Scientist: The target is the bacterial XisI protein: MDKLAKYRQLVKNILSEYTQYKPTCNDLEIQAIFDEQKEHYQVVTFGWEGEKYVHYCLIHIDLKSDKIWIQWNMTEQDIAEDLVRLGVPKKDIVIGFHPPILRQLTDYAVG

The starting design is a 68-residue minibinder: DEEEEEKAMEILNKIIIEGKKASLEMPEEERKIFKKEFIEVMEKIIEEVLRNPQNALLMRQILIYGLR

Here is the predicted structure of the unmutated complex.
């Protein structure tokens, strides 16, 4: 399995775990949305929370330039650290929502 | 208004960057204490300064991932 295929499987596995949890609200859903052709991976949550409709992206990860880009994370899990624990070098992980200057100050990739 | 919050986010980004730089110059034991206290202070500032919840969440994520 080449590196990109390995990363794709890791990302899909991690994101799929979020869809296994039941929301506390009866009408909320959590869905994994994978576009494997363009390498876009998201978990979204939506539904009625009482009288208020909500819809937001929980996690957004792209695979691009042979690296894993964490574009958005609204959870308390450190997905980058999870990926490192699973064998992904820090230099193959980009924290996409960091300003470029801050990326230079961490051990993750700049881009 | 949106311009005021954009400027506040620029300032908060600079403070986070300087906090990260300072932490990297500290011995490991001092660094752990600094990171905890810095995150606690910054979280309070973010909650007080940013009115848009999405902006506050973004700044918290930048803070946590940068310092941890």
């Amino acid at each position: 399995m080449d590196k990109l295929a390995k990363y794709r499987q890791l990302v899909k596995n991690i994101l799929s775990e979020y869809t296994q949890y039941k929301p506390t609200c009866n009408d909320l859903e959590i869905q994994a949305i994978f576009d494997e052709q363009k390498e876009h991976y998201q978990v979204v949550t939506f539904g009625w929370e009482g009288e208020k409709y909500v819809h937001y992206c929980l996690i957004h990860i792209d695979l691009k330039s042979d690296k894993i880009w964490i574009q958005w994370n609204m959870t308390e899990q450190d997905i980058a650290e999870d990926l490192v624990r699973l064998g992904v070098p820090k230099k193959d992980i980009v924290i996409g929502f960091h300003p470029p200057i801050l990326r230079q100050l961490t051990d993750y990739a700049v881009g | 208004d949106e311009e005021e919050e954009e400027k506040a986010m620029e300032i908060l980004n600079k403070i986070i960057i300087e906090g990260k730089k300072a932490s990297l110059e500290m011995p490991e034991e001092e660094r752990k204490i600094f990171k905890k206290e810095f995150i606690e202070v910054m979280e309070k500032i973010i909650e007080e300064v940013l009115r848009n919840p999405q902006n506050a969440l973004l700044m918290r994520q930048i803070l946590i991932y940068g310092l941890r």

How does it sit on the target?

Colleague: It has no reliably predicted placement. All the structures and binding effects we discuss are computed, and none is measured in a laboratory. Each candidate mutates the binder and is compared with the parent sequence, meaning the best design so far.

Scientist: Would a candidate with Asn13Phe and Tyr65Lys lose grip on the target?

Colleague: Yes, its predicted grip loosens. The first helix gains an aromatic ring, while the third trades one for a positive charge. Neither design settles into a dependable position, so contacts can't tell us why.

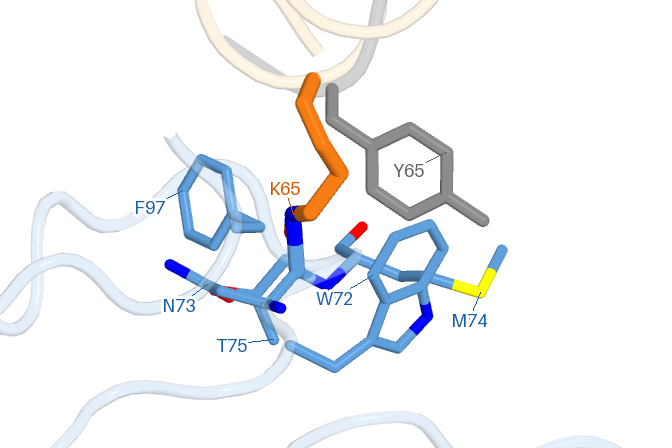
Tyr65Lys near target Trp72, Asn73 and Phe97, with the parent overlaid on the candidate's pose (old side chain gray, new orange, target residues blue). These views use one predicted model apiece and draw its polar contacts as dashes; the text goes by what most predictions agree on, which may be fewer bonds.

Scientist: Lys21Glu with Tyr65Arg would impair recognition. True?

Colleague: True, predicted recognition is impaired. These reverse a charge on the first helix and replace the same tyrosine with another basic residue. The placement remains uncertain, leaving the cause open.

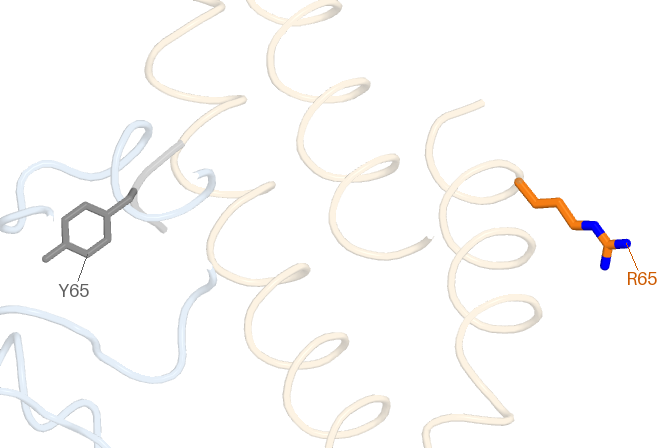
Tyr65Arg, with the parent overlaid and no target residue close enough to draw.

Scientist: Is Lys20Arg with Gln61Arg bad news for binding?

Colleague: Yes, modelled binding suffers. Arginine keeps the charge at binder position 20 and adds one at 61, but no trustworthy interface emerges to interpret.

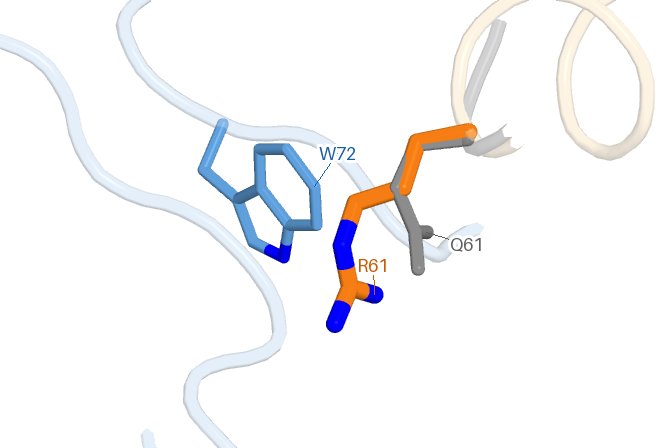
Gln61Arg near target Trp72, with the parent overlaid.

Scientist: Is Leu58Trp a gain-of-affinity mutation?

Colleague: No, it reduces predicted affinity. Tryptophan offers a larger hydrophobic surface on the third helix, yet the binder still finds no definite site. The starting design remains the parent sequence.

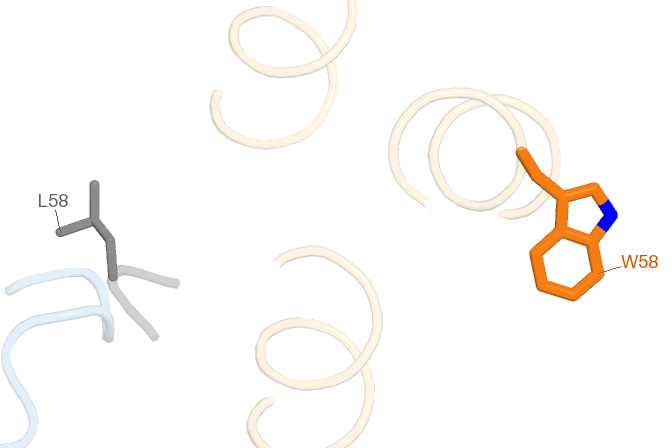
Leu58Trp, with the parent overlaid and no target residue close enough to draw.

Scientist: I'd like to know whether Leu57Met with Gln61Asn is bad news.

Colleague: No, it's very good news: predicted binding improves greatly, and this becomes the parent sequence. The binder now has a defined position. Its Met57 lies against the target's Met74, Thr75 and Glu76. Its Asn61 hydrogen-bonds to the backbone of target Asn73 and Thr75 and touches Phe97.

Flexible methionine may mould to that loop, while the shorter amide may suit the distance to its backbone. The mutations arrive together, so neither can take sole credit.

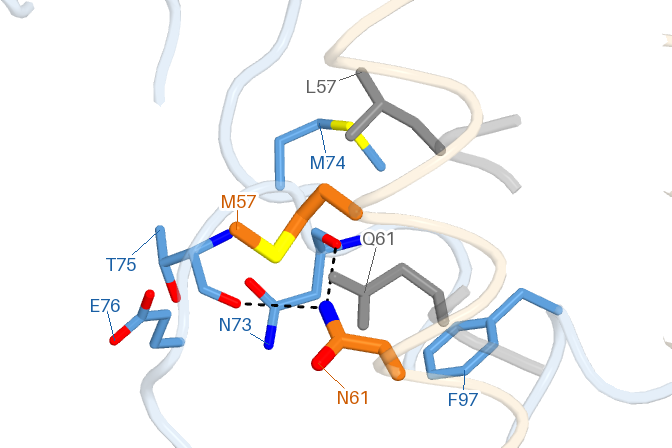
Leu57Met and Gln61Asn beside target Asn73, Met74, Thr75, Glu76 and Phe97.

Scientist: Would Lys7Glu disrupt binding?

Colleague: No, predicted binding looks about the same. Neither side chain makes a lasting target contact from this spot on the first helix, which probably explains why reversing the charge matters so little. The parent sequence keeps Lys7.

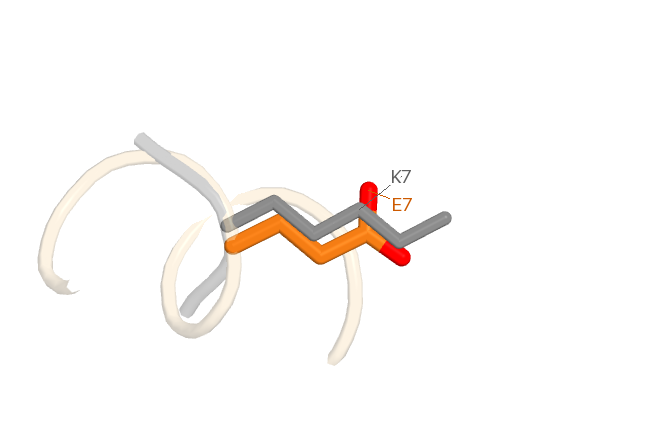
Lys7Glu, with no target residue close enough to draw.

Scientist: Would Met57Leu with Leu58Phe loosen the binder's hold?

Colleague: Yes, the predicted hold weakens sharply, and the placement becomes uncertain again. In the parent, Met57 covers the target loop from Met74 to Glu76, while Leu58 rests against target Trp72 and Phe97. Branched leucine may follow the loop less well, or phenylalanine may crowd those rings.

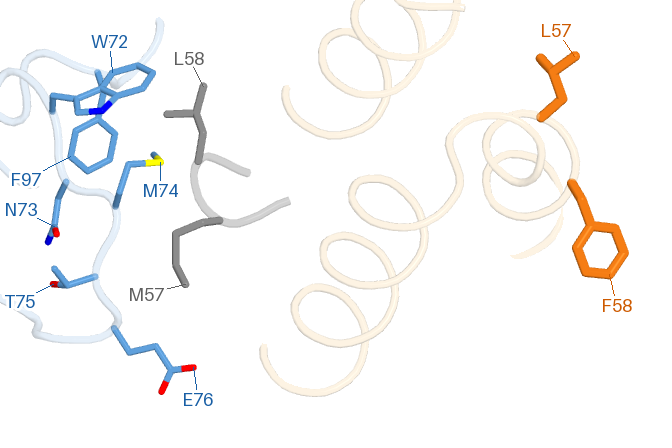
Met57Leu and Leu58Phe overlaid on the parent's pose, near target Trp72, Met74, Thr75, Glu76 and Phe97.

Scientist: Suppose I say Asn61Lys with Tyr65Ile impairs recognition. Is that true?

Colleague: True, and severely in the prediction, with no reliable pose left. Lysine can't reproduce the amide of Asn61, which both donates and accepts hydrogen bonds. Binder Tyr65 hydrogen-bonds to target Asn73 and the backbone of Gln77 and Ile79, and nestles among Asp78, Ala80, Ile95 and Phe97. Isoleucine has neither its reach nor its hydroxyl, so the pair probably removes two anchors.

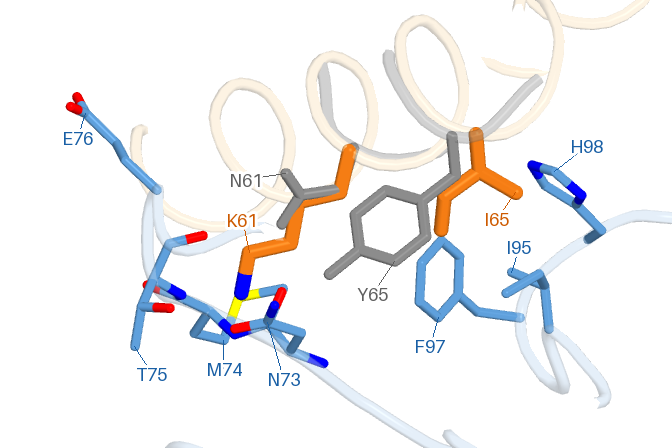
Asn61Lys and Tyr65Ile overlaid on the parent's pose, near target Asn73, Thr75, Ile95 and Phe97.

Scientist: Does Asn13Asp with Ile17Thr spell trouble?

Colleague: Yes, modelled binding suffers badly, and the binder loses its defined position. On the first helix, Asn13 only grazes target Pro99, whereas Ile17 leans on target Ile101. Smaller, more polar threonine may weaken that hydrophobic contact, though the new charge at 13 could also contribute.

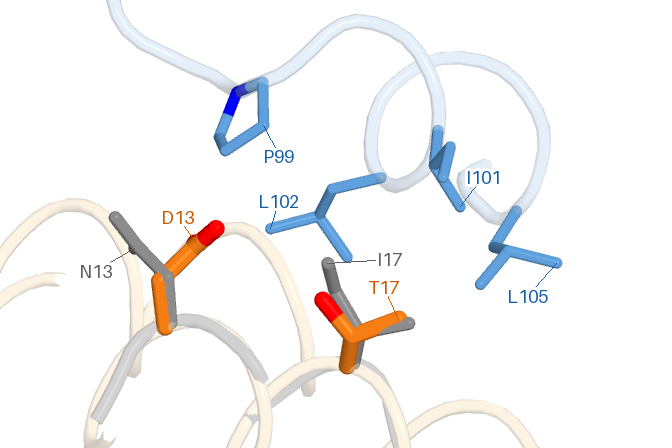
Asn13Asp and Ile17Thr overlaid on the parent's pose, near target Pro99, Ile101, Leu102 and Leu105.

Scientist: Does Tyr65His with Gly66Ser gain affinity?

Colleague: No, predicted affinity falls steeply, with no dependable placement. Histidine keeps a ring but is probably too short for the tyrosine's hydrogen bonds. The backbone of binder Gly66 hydrogen-bonds to target His98, and adding a side chain may hinder that close approach.

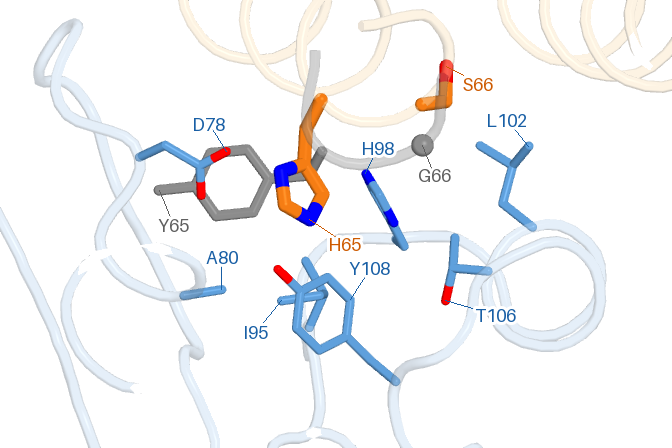
Tyr65His and Gly66Ser near target Asp78, Ala80, Ile95 and His98.

Scientist: Can you tell me whether Gln54Lys is bad news?

Colleague: It is: predicted binding drops a long way, and the pose becomes unreliable. Binder Gln54, on the third helix, lies against target Met74. A longer, charged side chain may sit poorly by that nonpolar residue, although this modest contact doesn't explain so large a loss.

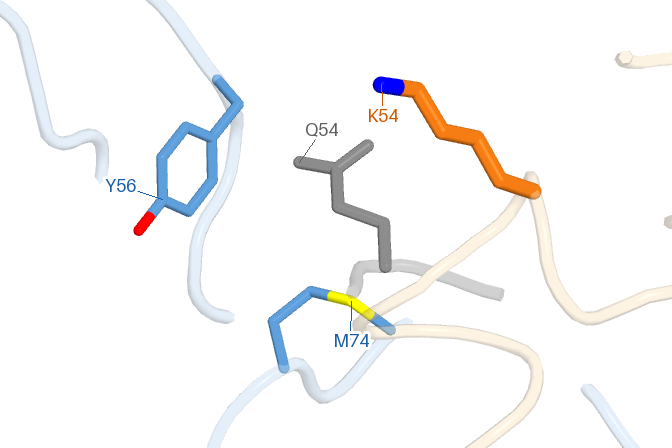
Gln54Lys overlaid on the parent's pose, near target Tyr56 and Met74.

Scientist: Would Asn61Gln with Tyr65Met disrupt binding?

Colleague: Yes, predicted binding is heavily disrupted, although the binder stays docked. Its Gln61 keeps the hydrogen bond to the target's Thr75 backbone but merely touches Asn73. Its Met65 still meets target Ile95 and Phe97, without any of the tyrosine's hydrogen bonds.

Elsewhere, binder Met57 loses target Thr75 and Glu76, and binder Gly66 loses its bond to His98. Those polar anchors may help seat the whole helix.

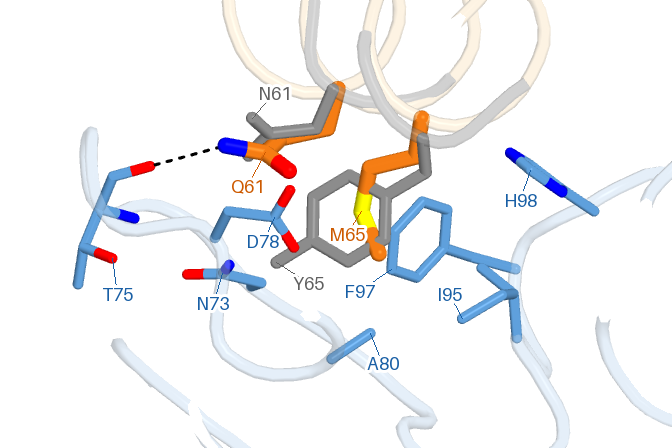
Asn61Gln and Tyr65Met beside target Asn73, Thr75, Ile95 and Phe97.

Scientist: If Lys20Val and Arg68Asp were made, would the binder lose grip?

Colleague: No, its predicted grip tightens, and both mutations enter the parent sequence. Binder Val20 keeps the lysine's contacts with target Leu102 and Leu105 but gives up Thr106. A compact nonpolar group plausibly suits those leucines.

At the binder's tip, Arg68 forms salt bridges with target Asp78 and Glu81. Asp68 instead puts a negative charge near them, normally unfavorable, while touching Glu81 and Tyr108 and hydrogen-bonding to that tyrosine. The contacts don't fully explain the gain, and either mutation could be responsible.

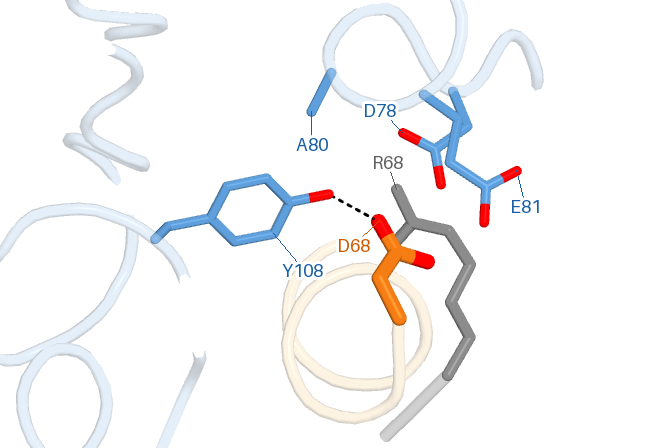
Arg68Asp beside target Asp78, Ala80, Glu81 and Tyr108.

Scientist: True or false: Leu24Asn would impair recognition.

Colleague: False, predicted recognition improves, and Asn24 joins the parent sequence. The leucine on the binder's first helix rests against target Leu105, whereas asparagine hydrogen-bonds to that residue's backbone. An available backbone group seems to make a short amide more useful here than hydrophobic contact.

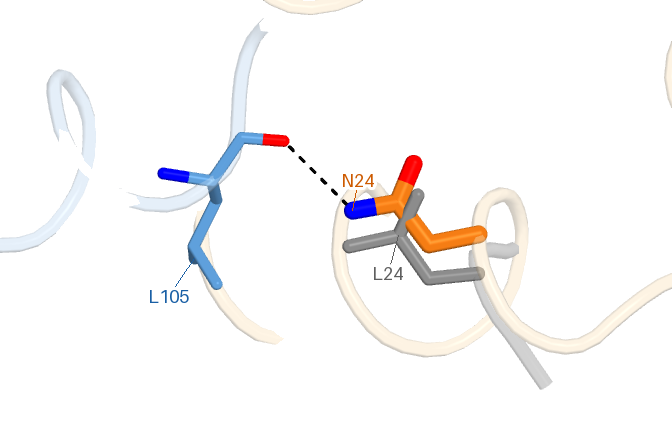
Leu24Asn beside target Leu105.

Scientist: Is Ile62Gln with Gly66Ala bad for binding?

Colleague: Yes, computed binding suffers greatly. Binder Gln62 retains the isoleucine's contacts with target Phe97 and His98, even adding a hydrogen bond to the Phe97 backbone. Binder Ala66 touches target Leu102 but lacks glycine's backbone bond to His98.

Binder Ile17 also loses target Leu102, and binder Asp68 no longer rests against Glu81. The added methyl may nudge the binder away, or burying glutamine may cost more than its new bond repays.

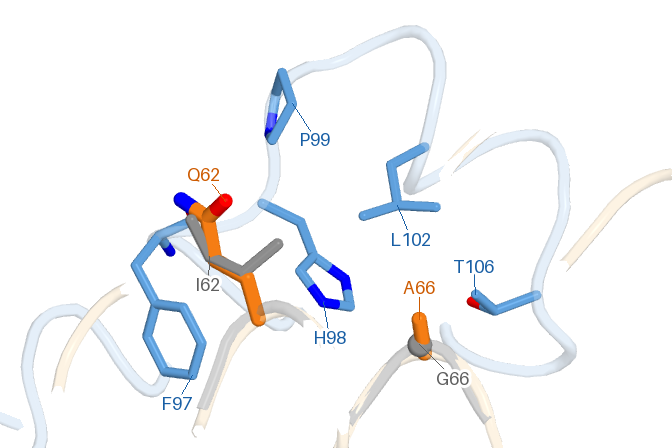
Ile62Gln and Gly66Ala near target Phe97, His98 and Leu102.

Scientist: Does Gln54Glu with Met57Leu raise affinity?

Colleague: No, it greatly reduces predicted affinity. Binder Glu54 only brushes target Met74, and binder Leu57 keeps Met74 but misses Thr75 and Glu76. This fits methionine's reach being useful and charge at 54 being unwelcome, though the two effects can't be separated.

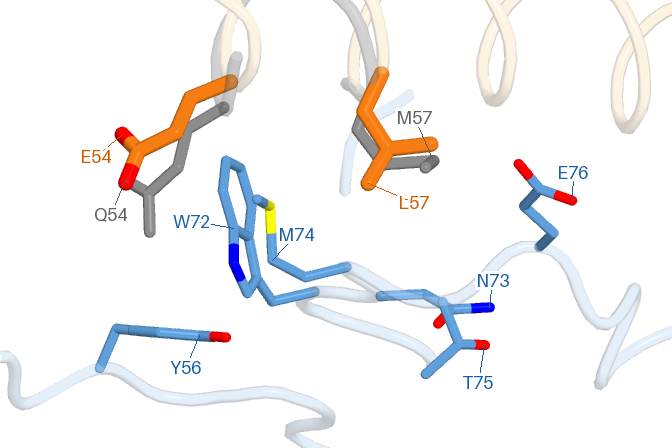
Gln54Glu and Met57Leu near target Met74, Thr75 and Glu76.

Scientist: Which design comes out best overall?

Colleague: The one carrying Lys20Val, Leu24Asn, Leu57Met, Gln61Asn and Arg68Asp. It has a confidently modelled interface and far better predicted binding than the start.

Its sequence is: DEEEEEKAMEILNKIIIEGVKASNEMPEEERKIFKKEFIEVMEKIIEEVLRNPQNAMLMRNILIYGLD

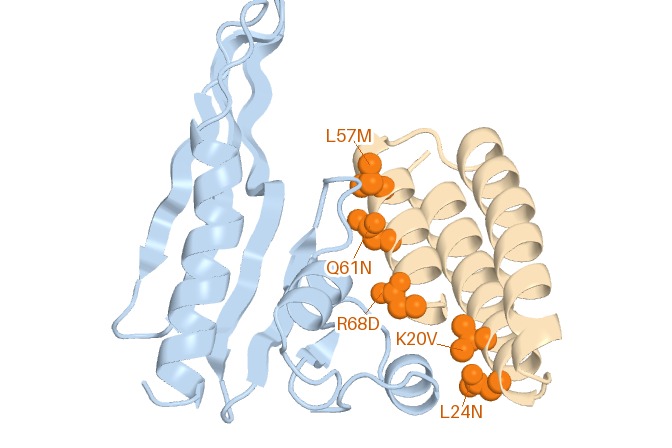
The final complex, with the target pale blue, the binder pale orange and side chains that differ from the start as orange spheres.

Scientist: So what does this target want from a binder?

Colleague: The predictions favor a third helix that combines close packing with hydrogen bonds to the target's backbone. That means neutral Gln54 and flexible Met57 against the target's Met74 loop, a short amide at 61, and tyrosine at 65 for both ring and hydroxyl. Binder Leu58 and Ile62 supply aliphatic surfaces around target Phe97, while Gly66 comes close to His98.

On the first helix, they favor nonpolar Ile17 and Val20 against the target patch of Ile101, Leu102 and Leu105, with Asn24 bonding to the Leu105 backbone. Asp68 is accommodated beside target Tyr108, though its own benefit is unproven.

They argue against charge at binder position 54, aromatic bulk at 58, longer side chains at 61, replacing Tyr65, enlarging Gly66, and polar residues at 17 or 62. Most of these warnings come from paired mutations, so they are less certain for any one position.